The binder covered a mostly helical face of a Streptomyces phosphopantetheine-binding protein, a surface of exposed aromatic, aliphatic and small polar side chains bordered by charged ones. None of these binders was made or assayed; every structure and outcome here is a computed prediction.

Target sequence: MTKNSDQWNSGDFSVESNLHPSGASAGAAVDLAESLWSEILGPDADTGTGFLENGGDSFRAVLLTTRLYELTGREVEYLDVLEADGAAAIARLLTTDTPGS

Starting 94-residue minibinder: SFLDAIEKIQKKIRKLVDLIKNADDEDSIREVADLLVEVAKDIQDIKKEIKANGADDEDIIDEIGELREQHRDLTIKLVRIVQKVRKKEKKKKN

The predicted pose of the binder on its target:
Amino acid sequence: MTKNSDQWNSGDFSVESNLHPSGASAGAAVDLAESLWSEILGPDADTGTGFLENGGDSFRAVLLTTRLYELTGREVEYLDVLEADGAAAIARLLTTDTPGS
Amino acid sequence: SFLDAIEKIQKKIRKLVDLIKNADDEDSIREVADLLVEVAKDIQDIKKEIKANGADDEDIIDEIGELREQHRDLTIKLVRIVQKVRKKEKKKKN
Repeated sequence: MTKNSDQWNSGDFSVESNLHPSGASAGAAVDLAESLWSEILGPDADTGTGFLENGGDSFRAVLLTTRLYELTGREVEYLDVLEADGAAAIARLLTTDTPGS
Repeated sequence: SFLDAIEKIQKKIRKLVDLIKNADDEDSIREVADLLVEVAKDIQDIKKEIKANGADDEDIIDEIGELREQHRDLTIKLVRIVQKVRKKEKKKKN
């Protein structure tokens, strides 16, 4: 008997909810950044070394920015993701006002 | 020259416009993403060189501003394409 992971379809009403987490805490931003770092770069990725050093590339940077936009509504620039020297740099992008606010 | 660098970026943006029309899978998305990163770096390099040389030609600055805006618009389009592709993959696998 094979388990089927169909839980992904739980949003099938197609109602887009733009609930932005207001007042995101620094701890929540770190947790999110480290979770996505591991998701995008792999479970063995080192959060203390750079995005490119962990095998990141242009496509993975776009994936990470897409996930951040889906989860937070923030438009993070993927060049900043490519240049990130660790997951903490991503967390800072989530808690700092970017130019162009 | 700055004009030569701007022209090279304009050619890359025109290529991006064409590529993004057909971006519907991982390989085509990767090709668009790679070129978007190239353009971002090229724009950053021109801006650094202008700052270092003290060049304040208004026509050059305006052209760079337009390139930034076009690049941002194309980036947003790619993000939307990626969102669509990820939804389809979510239904298939997860």

The binder's second helix lay across target S58, F59, Y78, L79 and L82, while its third met V62, T66, E75 and Y78. Each mutant was built on the working design, the best binder so far, and compared with it. All mutations were in the binder.

## Mutant 1

R30→M/K91→F replaced an arginine that formed a salt bridge with target D57 and rested against F59, along with a lysine that had no stable target contact. The mutant underperformed in silico and was dropped. It could not be placed reliably on the target, so the cause stayed unclear.

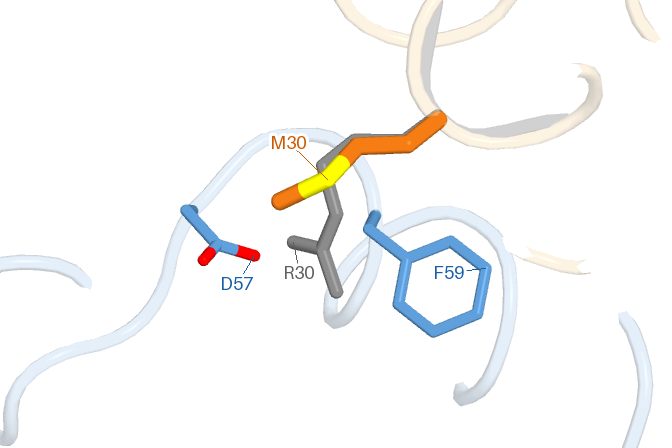
R30→M beside target D57 and F59, with the old side chain gray, the new one orange and target residues blue. Here and below, any dashes link polar atoms that lie close in one sampled model; some don't hold up in repeat predictions, and the text doesn't count them.

## Mutant 2

In R72→I/I76→L/K90→E/K93→I, the old R72 had paired with target E75, I76 had grazed it, and neither lysine had a lasting contact. Predicted binding was about the same, and the working design stood. I72 lost the salt bridge while L76 settled against target E75, changes that may have offset each other.

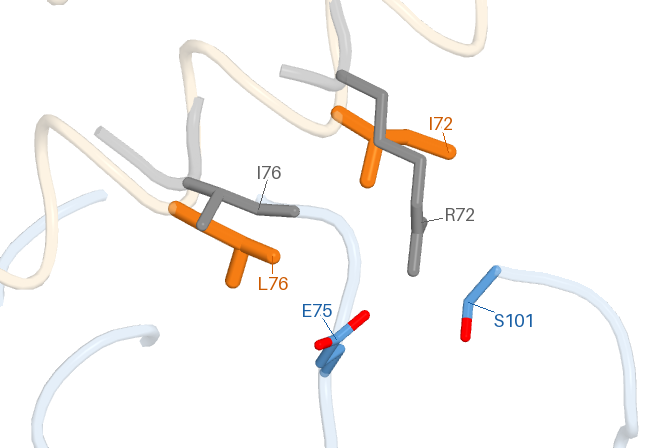
I76→L and R72→I with target E75 and S101.

## Mutant 3

I76→L/L78→R changed the isoleucine near target E75 and a leucine packed against target V62. This was a poorer predicted binder, with no dependable pose, and was set aside. Since L76 had been tolerated in mutant 2, the likelier cause was the charged arginine facing a hydrophobic valine.

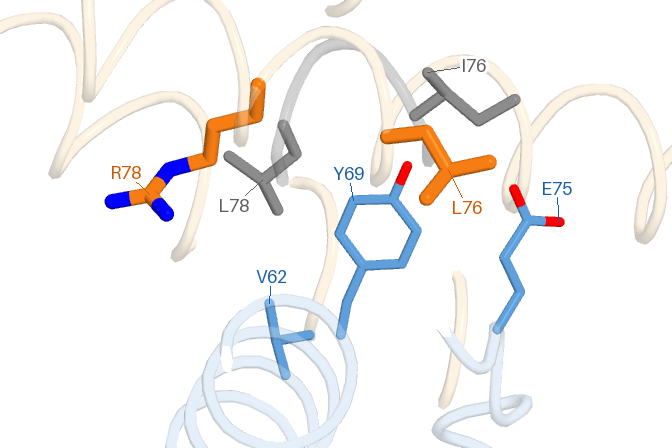
I76→L and L78→R with target V62, Y69 and E75.

## Mutant 4

A40→F/N94→D altered an alanine that just reached target L79 and the terminal asparagine, which had no steady partner. The pair underperformed in silico and was not kept. No convincing complex emerged, possibly because a phenyl ring needed more room than position 40 offered.

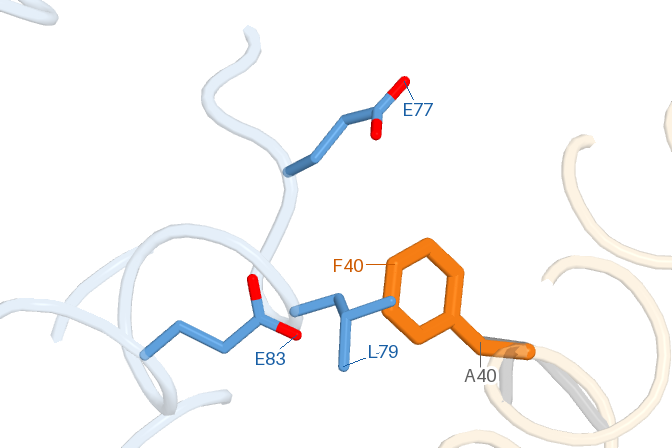
A40→F overlaid on the earlier pose, with target E77, L79 and E83.

## Mutant 5

L36→P/N94→L exchanged a leucine lying against target Y78 and the same free terminal residue. The result was a poorer predicted binder, leaving the starting design in place. Its placement was uncertain; proline lacks a backbone amide hydrogen and may have distorted the middle of the second helix.

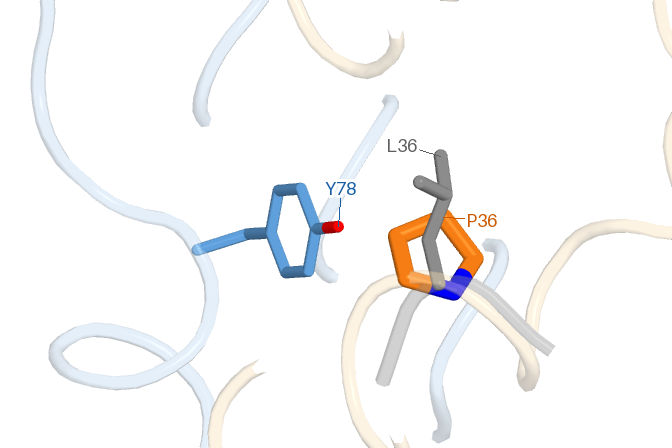
L36→P overlaid on the earlier pose, with target Y78.

## Mutant 6

Q44→R/I76→R put arginines where glutamine had leaned on target L79 and isoleucine had brushed target E75. The mutant outperformed the start in silico and became the working design. R44 kept the L79 contact and added a salt bridge to target E83, while R76 hydrogen-bonded to target Y69. Arginine's long stem and positive tip plausibly suited these sites, where hydrophobic residues adjoin acidic ones, though neither mutation was tested alone.

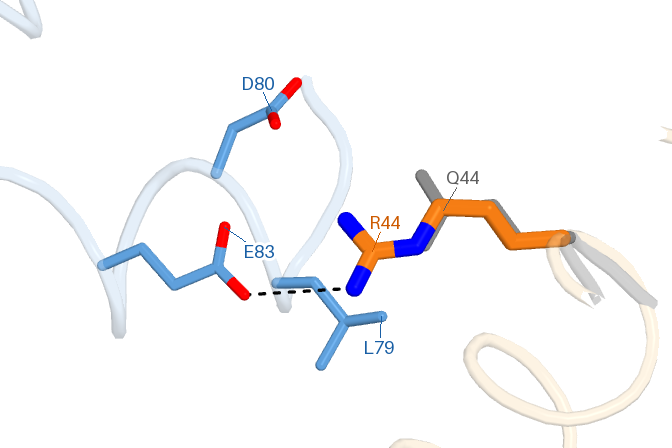
Q44→R with target L79, D80 and E83, the old binder overlaid on the new pose.

## Mutant 7

T75→N/V79→W replaced a threonine that packed against and hydrogen-bonded to target Y78, and a valine touching target T66. This was a far better predicted binder, and both mutations were carried forward. N75 preserved the threonine's interactions. W79 spread across target T65, T66, Y69, E75 and Y78 and hydrogen-bonded to T65. The broad indole, with its NH donor, probably filled space that valine could not reach, although its share of the gain was not isolated.

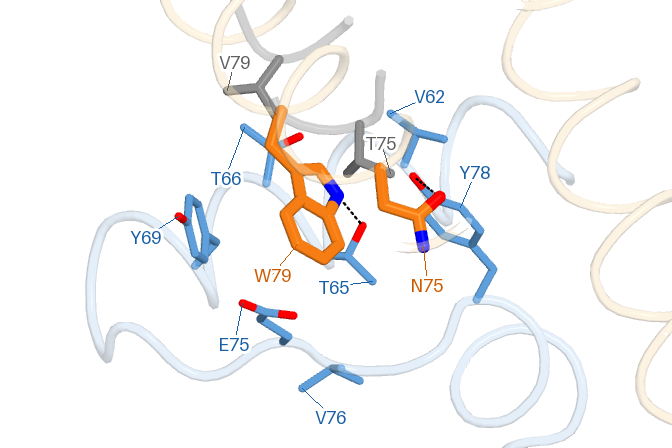
V79→W and T75→N with target T65, T66, Y69, E75 and Y78.

## Mutant 8

Next came E26→N/R30→Y/A40→F/V82→I. E26 and R30 had both lain against target F59, with R30 also paired to D57 and near the like-charged R60; A40 had met target L79, and V82 target T66. The mutant underperformed badly in silico and was discarded. Without a reliable pose the damage could not be assigned, but F40 had also appeared in mutant 4, again suggesting crowding.

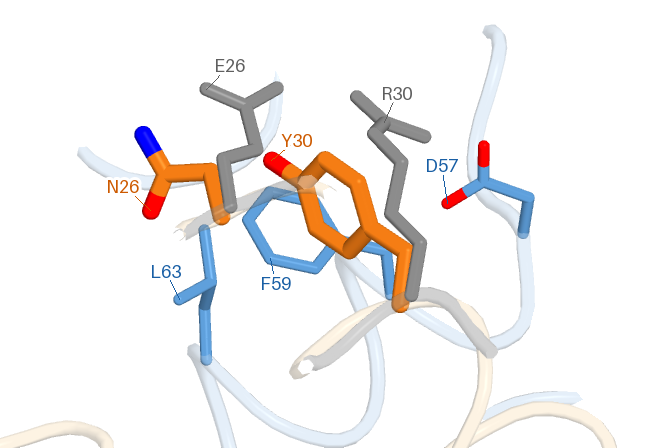
R30→Y and E26→N overlaid on the earlier pose, with target D57, F59 and L63.

## Mutant 9

R80→K/I81→V changed an arginine that skimmed target Y69 and an isoleucine with no regular target contact. A poorer predicted binder resulted, and it was not retained. Neither new residue engaged the target steadily. Elsewhere, binder A33 and V37 lost some packing while the third helix gained contacts with target Y78 and E70, a mixed picture that did not explain the decline.

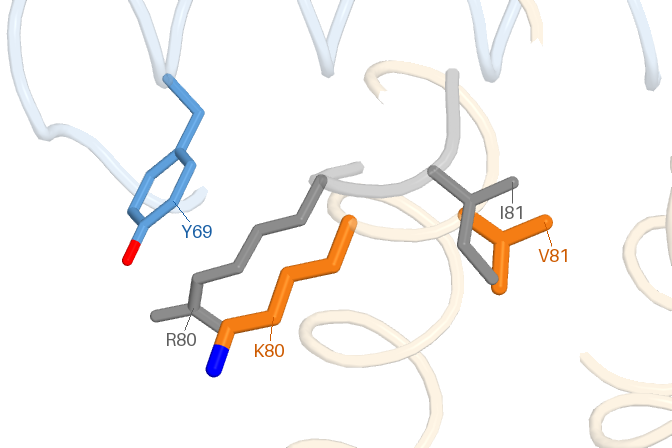
R80→K and I81→V with target Y69.

## Mutant 10

N75→L/W79→F replaced the asparagine hydrogen-bonded to target Y78 and the tryptophan bonded to target T65 and packed among its neighbours. It was a far poorer predicted binder, so N75 and W79 stayed. L75 still touched Y78, whose hydrogen bond passed to binder H71, but F79 scarcely reached target T66. Losing the indole's coverage and both polar groups was the likely cost.

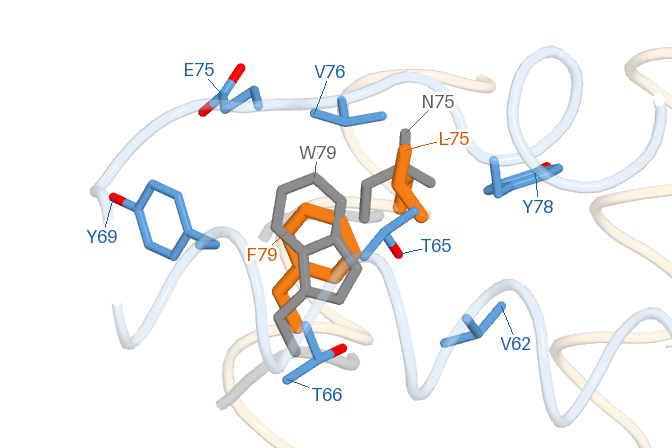
W79→F and N75→L with target T65, T66, Y69, E75 and Y78.

## Mutant 11

K41→L/R44→E changed residues that both rested on target L79, with R44 also bridging to E83. The mutant underperformed by a wide margin in silico and was dropped. L41 maintained its packing, whereas E44 lost the salt bridge and only grazed L79. Removing positive charges and placing a carboxylate near target E83 probably turned attraction into repulsion.

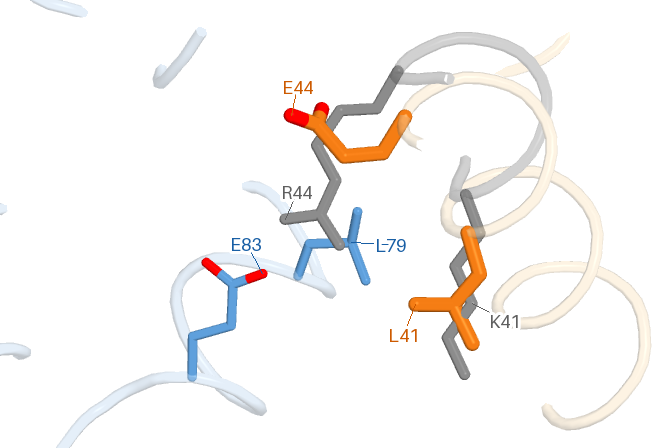
R44→E and K41→L with target L79 and E83.

## Mutant 12

E26→M/I29→Y/K41→Y/V82→S altered the binder's contacts with target F59 (from E26 and I29), L79 (from K41) and T66 (from V82). This much poorer predicted binder was also rejected. The new residues kept those partners, with S82 hydrogen-bonding to T66 and touching target L63, but binder A33, V37 and R76 each lost packing. The bulky tyrosines may have shifted the helices, though no single mutation could be blamed.

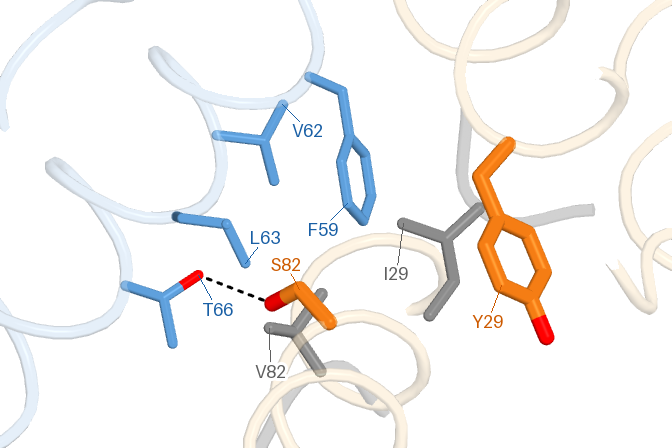
V82→S and I29→Y with target F59, V62, L63 and T66.

## Mutant 13

In Q83→R/R86→S, the old glutamine had lightly touched target T66, Y69 and E70, and the arginine had paired with target E39 while sitting near the like-charged R67. Predicted binding was essentially unchanged, and the working design remained. R83 formed a salt bridge with target E70, and S86 met target W8. Trading one ion pair for another may have left little net effect.

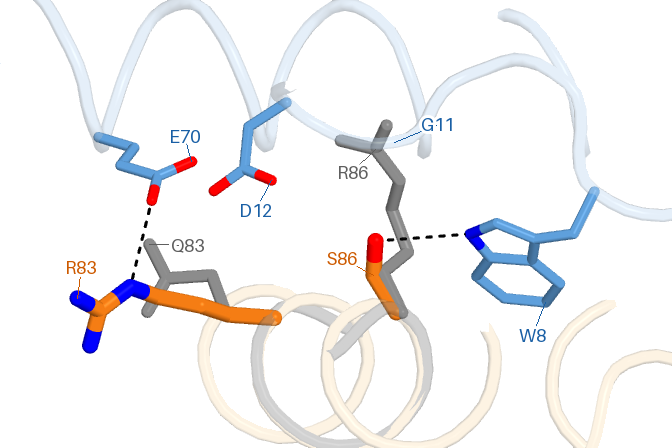
Q83→R and R86→S with target W8, G11, D12 and E70, the old binder overlaid on the new pose.

## Mutant 14

E26→F/V32→I/L36→A/Q83→P replaced a glutamate on target F59, a valine without a stable contact, a leucine on target Y78 and the glutamine loosely adjoining target T66, Y69 and E70. The combination outperformed the working design in silico and succeeded it. F26 lay against F59, A36 still met Y78, I32 stayed off the target, and P83 packed against T66 and E70. Aromatic pairing and a closer fit at position 83 were plausible contributors, neither isolated. The gain came even though binder R30 lost its salt bridge to target D57.

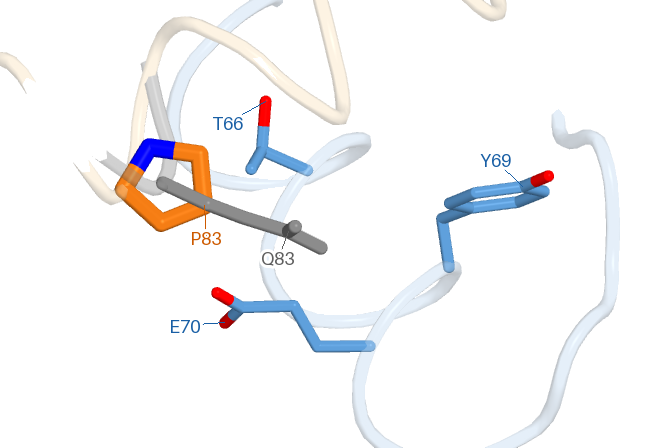
Q83→P with target T66, Y69 and E70.

## Mutant 15

D34→T/A40→Y changed an aspartate now only brushing target S58 and the alanine against target L79. In silico it underperformed severely, and it was not kept. T34 remained marginal, while Y40 contacted target E77 and L79. Every mutant with an aromatic residue at position 40 had fared worse, suggesting that a ring there hindered close seating despite the added contact.

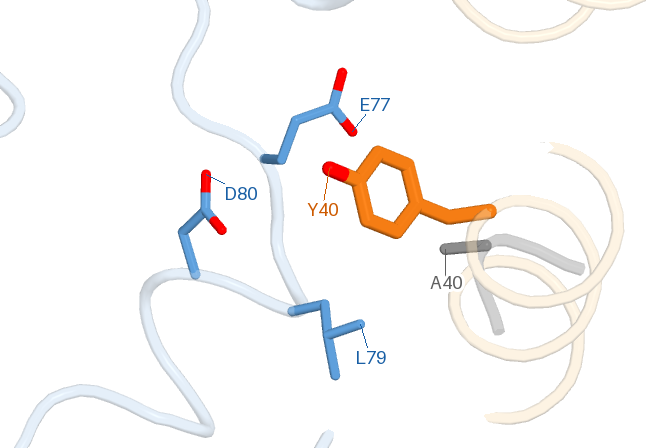
A40→Y with target E77, L79 and D80.

## Mutant 16

I29→L/A55→V swapped an isoleucine on target F59 and a loop alanine with no persistent contact. The mutant was a comparable predicted binder and did not displace the working design. L29 packed against F59 as before, so a similarly sized aliphatic side chain appeared to serve equally well.

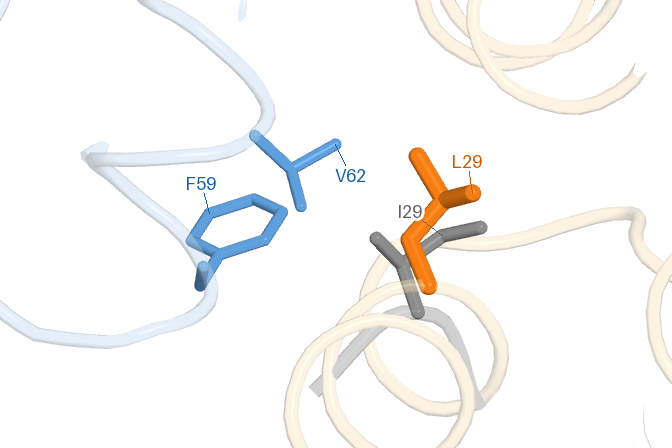
I29→L with target F59 and V62.

## Mutant 17

In A33→Q/K47→I/R68→Q/L78→F, A33 had nestled against target S58 and V62, K47 had no steady partner, R68 had grazed target S101, and L78 had rested on V62. The mutant was a far poorer predicted binder and was discarded. No trustworthy pose was found; enlarging both residues facing V62 may have overfilled that area.

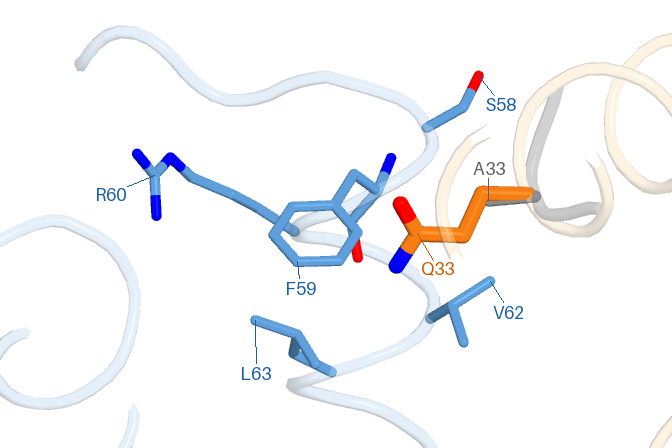
A33→Q overlaid on the earlier pose, with target S58, F59, R60, V62 and L63.

## The resulting design

Mutant 14 was the best overall and a far better predicted binder than the start, with a confidently modelled interface. It carried E26→F/V32→I/L36→A/Q44→R/T75→N/I76→R/V79→W/Q83→P.

Final sequence: SFLDAIEKIQKKIRKLVDLIKNADDFDSIREIADLAVEVAKDIRDIKKEIKANGADDEDIIDEIGELREQHRDLNRKLWRIVPKVRKKEKKKKN

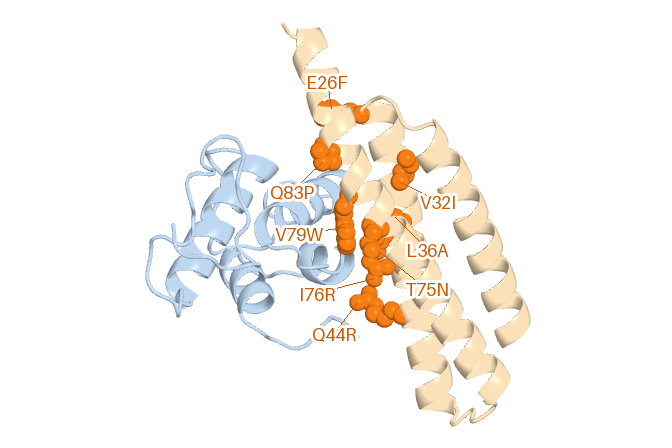
The final complex, with the target pale blue, the binder pale orange and side chains that differ from the start as orange spheres.

## What the predictions favored

On the binder's third helix, the predictions favored tryptophan at 79, covering the target patch around T65, T66 and Y69, together with a small hydrogen-bonding residue at 75 for target Y78. Aliphatic L78 and V82 supported them against target V62 and T66, with P83 alongside.

On the second helix, they favored hydrophobic residues at 26 and 29 against target F59, small ones at 33 and 40, and compact nonpolar A36 and V37 by target Y78. Positive charge appeared to suit the acidic border: binder R44 paired with target E83, and R76 ended up paired with target E75.

The changes to avoid, all inferred from combined mutations, were aromatic rings at binder position 40, negative charge at 44, proline at 36, charge or extra bulk facing target V62, and replacing N75 and W79 with side chains unable to hydrogen-bond.